Side-chain changes at an antibody interface with a Serratia ATP-grasp domain-containing protein

The target, an ATP-grasp domain-containing protein from Serratia: MNEKLGIPLKVWNGIEFGSYIEIAQEVQSKSDDTKRWIALYALQKMTEEMKNSVHSYDFIKKSKDFMYCVVDFEIPIRIIEFNDGFDVGDAVNLKYFTADTEDELVSIFKKEGINPELFVPPWRCDYPT

The starting antibody Fv: VH: QVQLVQSGAEVKKPGASVKVSCKASGYNSFFAYIEWVRQAPRQGLEWMGEIDFFDGSTRLNQKFKDRVTMTRDTSTSTVYMELSSLRSEDTAVYYCARSPYPHLIRYWGQGTLVTVSS VL: DIVMTQTPLSLSVTPGQPASISCRSSQSLENDLGYIMTYWYLHKPGQPPQLLIYEADYRDSGVPDRFSGSGSGTDFTLKISRVEAEDVGVYYCMQLVQYPRTFGGGTKVEIK

This is the structural model for those sequences.
């Protein structure tokens, strides 16, 4: 466990070693017709090419000068069931928070009711990519 | 989802070159490694190399290093594998594959049969 | 290079019966982060390979729960609790711990 953040150490180490730049969890949606994810992006691990890519999401571009970004969003189940593919670009009710320190991240987790112990690498929660 | 569509089958003579394309659609990952894997008749799977789509850097299996070139065209979301100085033992089905993350190869193209015969 | 040795080379299984496939590597497949970088694929004729199990024991999305993986260090196993007709094909283990990426020799599974 990362003692300050409360994130499983193995999961956090993957960010520090550059194996992935975001970690995520699927959480209970507030609507029965959507699925909901929370993700933490380590923006300081992104190259300038990644931040400015045509594939980069708006919330990443707007957050690029911060160390971290936490995003909370939903995707309508009808889009998921379309079988055409979906990603964070299909999100509704998207909100994001920026942070420059781990203390700020902890404050976001507490304020937003995010359990950091539940973070996993993105492929383990079917994170939309 | 990511879809990988490869160019069609090819018939080549020994000594020629072949260039197989692999176009990805629905791509929104920050990690974009494309792997090339082949399977010769009655043989297992063999990894040939990978290319990082964003910066164009490659890692090649030393077995092929002098004969294989991998490139990409970011404007068309396409990667290419070119194998030169073809031999009959290069007859195989060539696959491109990727994952949104370098720790997982999940999505595969349909395969491209390359036949090398005199 | 990491050598991946699969056994058996082929299996003939009565429908509904279990199957077990072994993969042994020439060195540990644990990476510096503690992930076990072992993968299982099913390759059916005329289709591309399909990922079944990642990181030794995680099923990929959409893979039936009759498939399970296990193992650590250098010894890994894929089990099918009840083989069905759609499971016919060649199974490969693969490692992503280092370059070059290497596959096992394959195990052909048939229904008898």
């Amino acid at each position: 466990m990362n003692e300050k953040l409360g994130i499983p150490l193995k999961v956090w180490n993957g960010i520090e070693f550059g194996s992935y730049i975001e970690i995520a969890q699927e959480v209970q949606s507030k609507s029965d017709d959507t699925k909901r994810w929370i993700a933490l992006y380590a923006l300081q691990k992104m190259t300038e090419e990644m931040k400015n890519s045509v594939h980069s999401y708006d919330f990443i571009k707007k957050s690029k000068d911060f160390m971290y970004c936490v995003v909370d969003f939903e995707i309508p189940i009808r889009i998921i069931e379309f079988n055409d593919g979906f990603d964070v670009g299909d999100a509704v009710n998207l909100k994001y928070f920026t942070a420059d320190t781990e203390d700020e991240l902890v404050s976001i987790f507490k304020k937003e009711g995010i359990n950091p112990e539940l973070f996993v690498p993105p492929w383990r929660c079917d994170y939309p990519t | 989802q990511v879809q990988l569509v490869q160019s069609g089958a090819e018939v080549k003579k020994p000594g020629a070159s072949v260039k197989v394309s692999c176009k990805a659609s629905g791509y929104n990952s920050f990690f974009a490694y494309i792997e090339w894997v082949r399977q010769a008749p009655r043989q297992g799977l063999e990894w040939m190399g990978e290319i990082d789509f964003f910066d164009g850097s490659t890692r090649l299996n030393q077995k092929f290093k002098d004969r294989v070139t991998m490139t990409r065209d970011t404007s068309t979301s396409t990667v290419y594998m070119e194998l030169s100085s073809l031999r009959s033992e290069d007859t195989a089905v060539y696959y491109c594959a990727r994952s949104p993350y370098p720790h997982l190869i999940r999505y595969w193209g349909q395969g491209t049969l390359v036949t090398v015969s005199s | 290079d990491i050598v991946m040795t699969q056994t058996p080379l082929s299996l003939s299984v009565t429908p509904g019966q279990p199957a077990s496939i072994s993969c042994r590597s020439s060195q540990s497949l644990e990476n510096d982060l503690g992930y076990i970088m072992t993968y299982w694929y099913l390759h059916k004729p005329g289709q591309p390979p399909q990922l079944l199990i990642y990181e030794a024991d995680y099923r990929d999305s959409g893979v039936p729960d009759r498939f399970s993986g296990s193992g650590s260090g250098t010894d890994f196993t894929l089990k099918i609790s009840r083989v069905e007709a759609e499971d016919v094909g060649v199974y490969y283990c693969m490692q992503l711990v280092q370059y070059p990426r290497t596959f096992g020799g394959g195990t052909k599974v048939e229904i008898k």

The site includes target W123 and R124, which meet CDR-H3 and the CDR-L2 region. CDR-L1 lies against helical target residues from K10 to F17, while CDR-H1 reaches target I21, M50, H55 and D87. Antibody residues carry the prefix VH or VL and are numbered sequentially along each chain; unprefixed residues belong to the target.

All structures and binding effects are computed, not measured, and may be mistaken. Each round alters the best design so far, called the incumbent.

1. Swapped into the starting design, VH Y101M and VL Y58L are predicted to impair binding severely. In CDR-H3, VH Y101 hydrogen-bonds to target E22 and rests on P122, W123 and T129. In CDR-L2, VL Y58 lies against target R124 and hydrogen-bonds to it. The variant cannot be placed reliably, but neither replacement has a ring or a hydroxyl, which may explain the loss.

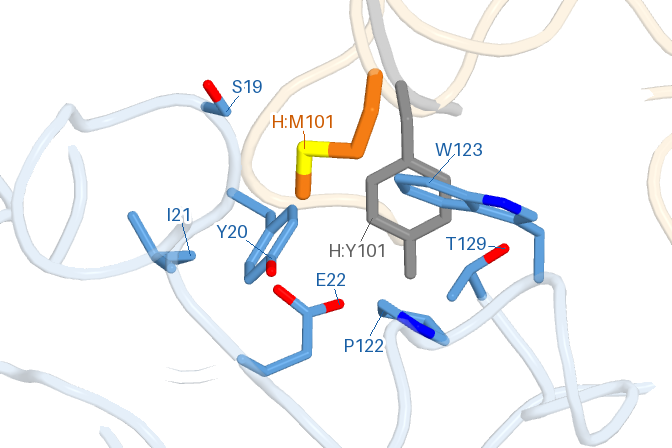
VH Y101M near target E22, P122 and W123, with the old side chain gray, the new one orange and target residues blue. Here and below, any dashes link polar atoms that lie close in one sampled model; the text counts only contacts that most of the models share.

2. With VH Y27R and VL L33W, the complex is expected to form less readily. VH Y27 makes a backbone hydrogen bond to target H55, and VL L33 fits against N13, G14 and F17. No dependable structure emerges for the variant. Tryptophan may be too bulky for that helical surface, although the arginine could also contribute.

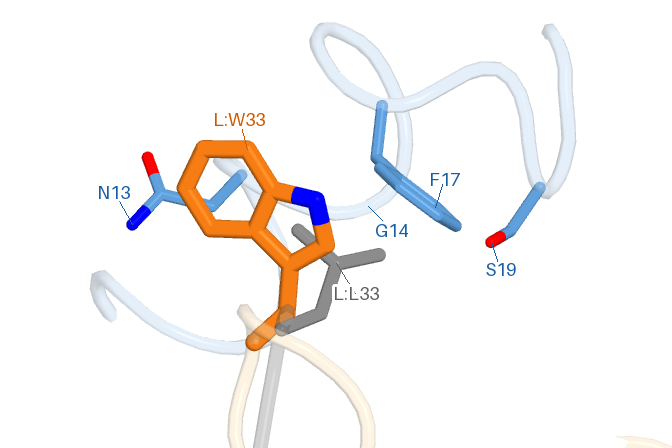
VL L33W beside target N13, G14 and F17.

3. Once VH N28H, VL L33H, VL Y54F and VL Y58E are introduced, the modelled interaction weakens greatly. The original residues touch target D87, the helix around G14, and W123 and R124. Glutamate might seem a natural partner for R124, but any benefit fails to rescue this combination. The new geometry is uncertain, and no single change can be blamed.

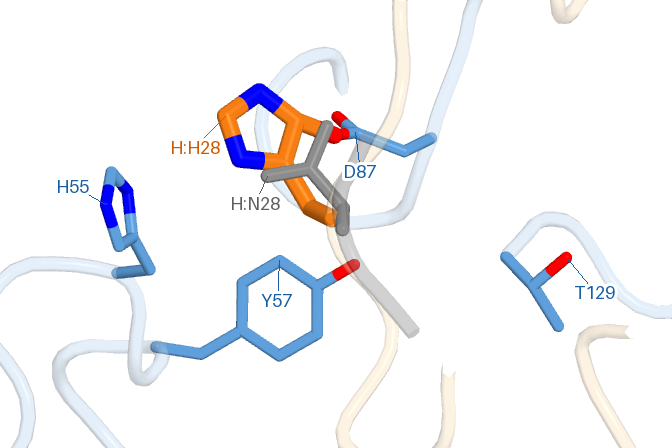
VH N28H with target H55, Y57, D87 and T129.

4. In brief, the prediction for VH H103F with VL Y35F is much better. VH F103 gives up the histidine's hydrogen bond to target S19 and packs against S19, Y20 and W123. VL F35 loses the tyrosine's bond to Y20, keeps K10 and gains P121. Both trade a polar contact for packing, suggesting that this patch suits nonpolar rings. The pair enters the incumbent.

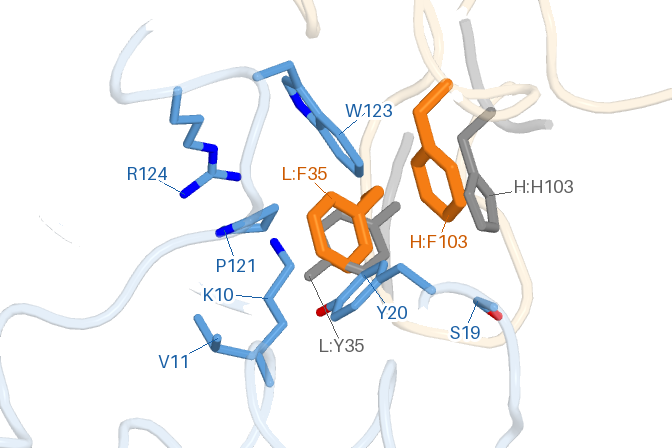
VL Y35F and VH H103F among target K10, S19, Y20, P121 and W123.

5. VH S29L and VH F30I together are classed as enhancing predicted affinity. In CDR-H1, VH S29 only grazes target T129, and VH F30 by now has no stable partner. The leucine brushes H55, while the isoleucine settles against H55 and S56. Elsewhere, VH F31 gains M46 and VH Y101 bonds to the I21 backbone, although VH N28 stops packing on D87. The loop may simply sit better, and both changes are kept.

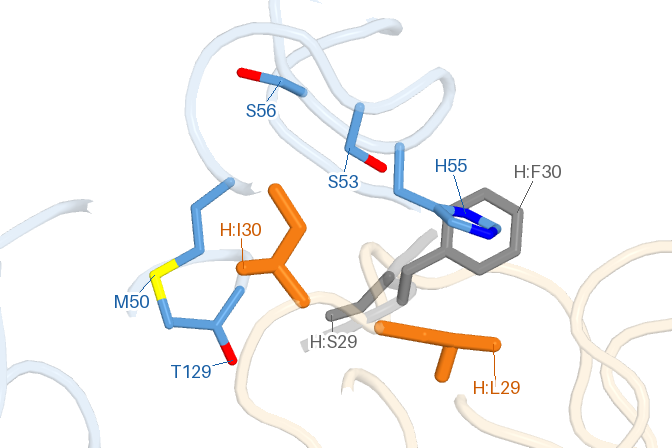
VH F30I and VH S29L near target H55, S56 and T129.

6. Placed in the incumbent, VL F35D and VL E55I sharply reduce computed binding. VL F35 rests on target K10 and P121, while VL E55 hydrogen-bonds to W123 and forms a salt bridge with R124. The variant's binding mode is unresolved, but aspartate offers little nonpolar surface and an isoleucine side chain can make neither polar interaction. Either loss could be costly.

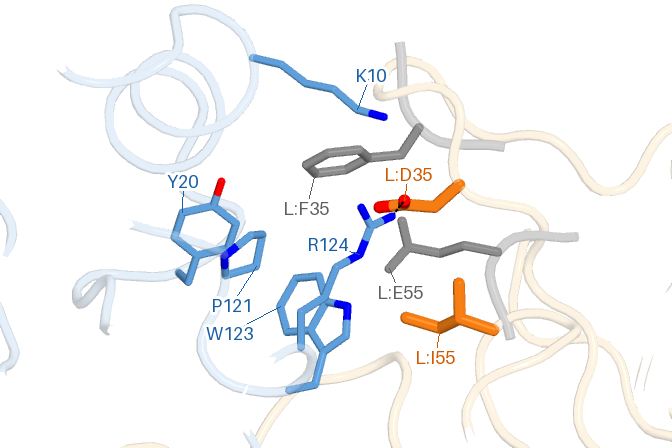
VL F35D and VL E55I with target K10, P121, W123 and R124.

7. With VH I30L, VH F31G, VH P102R and VL G34N, the complex is predicted to form more readily. VH residue 30 moves from target H55 and S56 to I21, as VH residue 31 gives up I21, M46 and M50. VH Y101 also gains packing on I21, so removing the phenyl ring may make room for other side chains. VH residue 102 still lacks a steady contact, and VL N34 retains the backbone bond to K10. All four are carried forward, their separate contributions unknown.

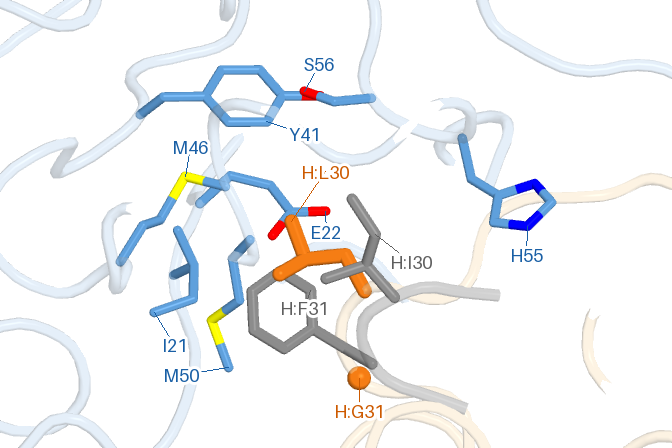
VH I30L and VH F31G near target I21, M46, M50 and H55.

8. Once VH Y27H and VH F103W are introduced, the modelled interaction stays about as strong. VH residue 27 exchanges packing on target H55 for a backbone hydrogen bond to D87. VH W103 holds S19 and W123 but loses Y20, and VL contacts with G14 and P121 lapse. Gains and losses may cancel, and the incumbent stands.

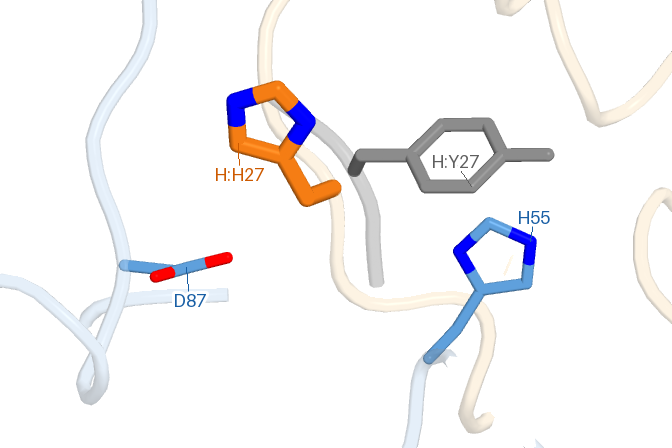
VH Y27H with target H55 and D87.

9. For VH L104V with VH R106Y, the computed verdict is much worse. Valine still touches target W123, but tyrosine loses the arginine's packing on W123 and its bond to that residue's backbone. VH Y101 also lets go of I21, and VL S61 of D126. New contacts with D84 and M50 do not compensate. Loss of the arginine is a plausible cause, though it is not tested alone.

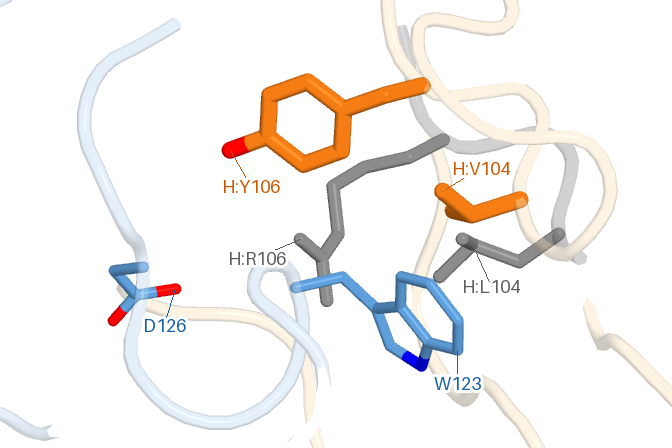
VH R106Y and VH L104V beside target W123 and D126.

10. VH R98K and VL L33F together count as affinity-reducing in the prediction. Arginine and lysine alike only skim target T129. VL F33 keeps F17 but loses the leucine's contacts with N13 and G14. As in rounds 2 and 3, a flat ring may follow this helix less well than a branched aliphatic side chain.

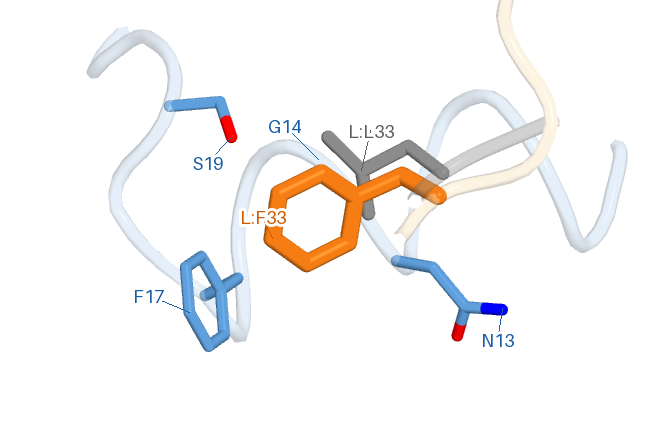
VL L33F beside target N13, G14 and F17.

11. Swapped into the incumbent, VH N28T and VH L30I leave predicted binding essentially unchanged. Threonine stays against target Y57 without the asparagine's hydrogen bond, and its backbone bonds to that of T129. Isoleucine keeps I21 and adds M50. VH R98 gains a bond to T129, while VH Y101 loses its bond to the I21 backbone. The exchange appears even, and neither change is kept.

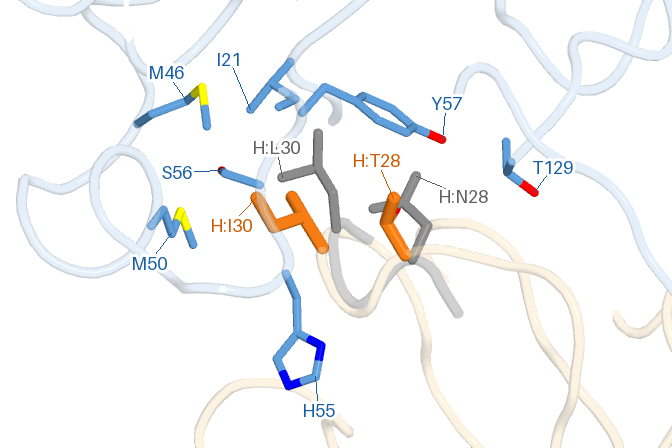
VH L30I and VH N28T among target I21, M50, Y57 and T129.

12. With VH Y101L, VL L33F, VL E55D and VL S61Y, the complex is expected to form far less readily. In the incumbent, VH Y101 spans target Y20, I21, E22, P122 and W123. VL L33 covers the helix at G14, VL E55 pairs with R124, and VL S61 bonds to D126. No trustworthy arrangement is found for the variant. Leucine lacks the tyrosine hydroxyl and aspartate has less reach than glutamate, but these remain possible causes only.

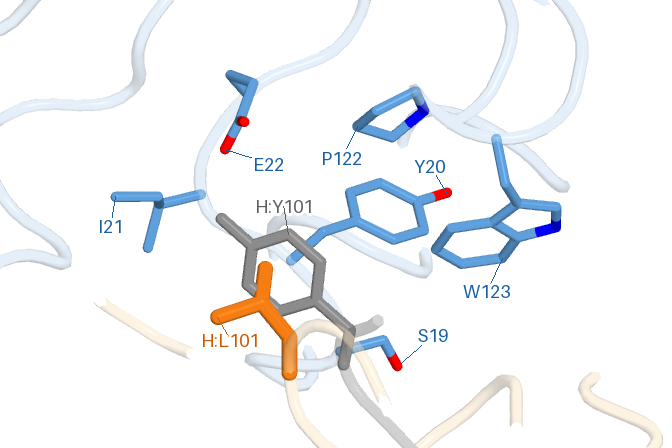
VH Y101L with target Y20, I21, E22, P122 and W123.

13. Once VH L30F, VH P100R, VH Y101I and VL N34Q are introduced, the computed interaction weakens greatly. VH I101 retains only target Y20 and P122, losing the tyrosine's hydrogen bonds. VH R100 packs on P122, W123 and T129, where proline hardly reaches W123. VH F30 shifts from I21 to M46 and M50, and VL Q34 keeps the bond to K10. The added contacts apparently cannot replace those lost, which include VH F103 on Y20 and the packing of VH R106 on W123.

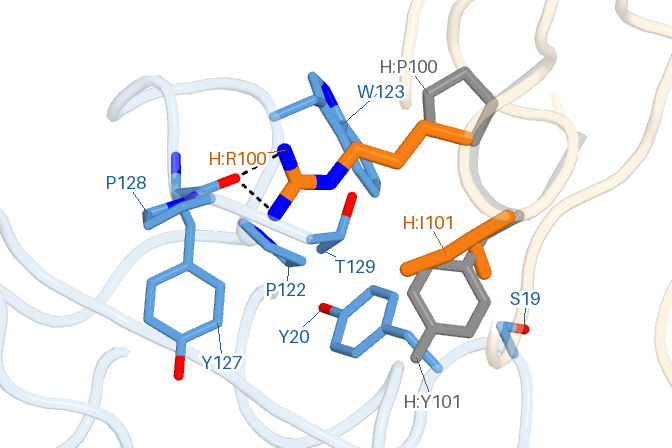
VH Y101I and VH P100R near target Y20, P122, W123 and T129.

14. In a word, the prediction for VH N28D with VH F54R is worse. Aspartate leaves target Y57, the asparagine's hydrogen-bond partner, and rests on T129. In CDR-H2, VH F54 lies against E49 and M50, whereas arginine merely brushes M50 and forms no salt bridge with E49. Packing may matter more here than complementary charge.

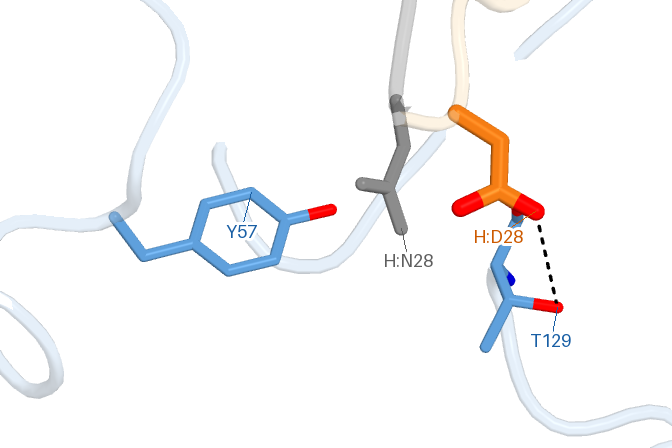
VH N28D with target Y57 and T129.

15. VH F54E with VL Y58L is rated as strongly reducing predicted affinity. Glutamate, like arginine, gives up the ring's packing and scarcely meets target M50. VL L58 still touches R124 but loses the hydrogen bond, and CDR-H1 loses packing on Y57, H55 and I21. Either charge seems a poor substitute for VH F54, although neither is tested alone.

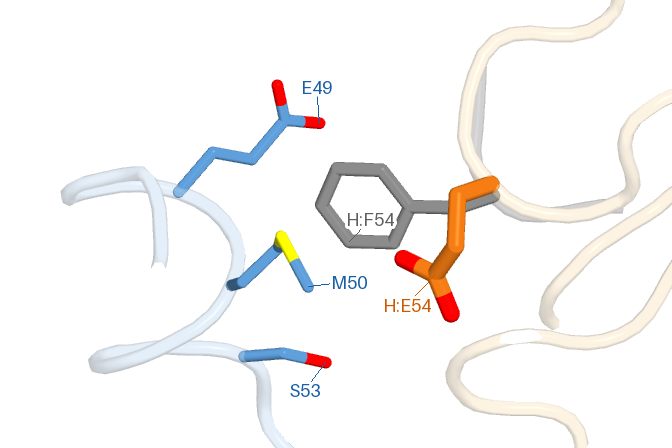
VH F54E near target E49, M50 and S53.

The best design is the incumbent from round 7, which is predicted to bind far better than the start. It carries VH S29L, VH F30L, VH F31G, VH P102R, VH H103F, VL G34N and VL Y35F.

Its sequence: VH: QVQLVQSGAEVKKPGASVKVSCKASGYNLLGAYIEWVRQAPRQGLEWMGEIDFFDGSTRLNQKFKDRVTMTRDTSTSTVYMELSSLRSEDTAVYYCARSPYRFLIRYWGQGTLVTVSS VL: DIVMTQTPLSLSVTPGQPASISCRSSQSLENDLNFIMTYWYLHKPGQPPQLLIYEADYRDSGVPDRFSGSGSGTDFTLKISRVEAEDVGVYYCMQLVQYPRTFGGGTKVEIK

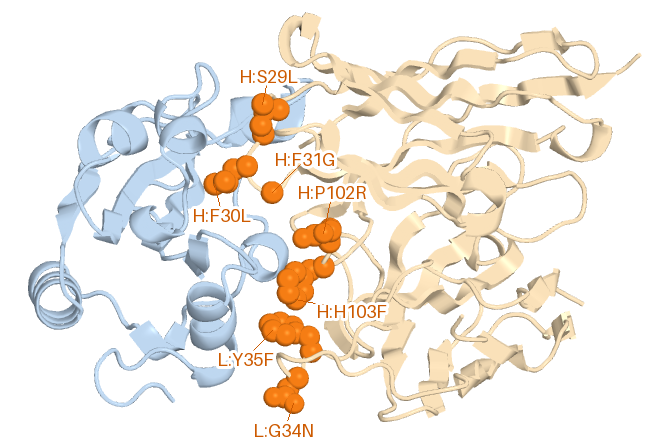
The whole final complex, with the target pale blue, the binder pale orange and side chains that differ from the start as orange spheres.

The predictions favor a binder that surrounds target W123 and R124 with close packing and well-placed polar groups. In CDR-H3, this means tyrosine at VH 101, whose ring packs widely and which bonds to E22 and the I21 backbone. It also means a hydrophobic aromatic at VH 103, with VH L104 and VH R106 against W123. VL E55 supplies the charge partner for R124, supported by VL Y54 and the hydrogen-bonding VL Y58.

Around this center, the predictions favor nonpolar contacts: leucine at VL 33 against the helix, phenylalanine at VL 35 against K10 and P121, and phenylalanine at VH 54 against E49 and M50. CDR-H1 appears more adaptable, accepting leucine or isoleucine at VH 30 alongside glycine at VH 31.

They disfavor aliphatic replacements for VH Y101, loss of the polar partners of W123 and R124, rings at VL 33 and charges at VH 54. Because every round combines changes, each of these preferences is an inference from the series as a whole.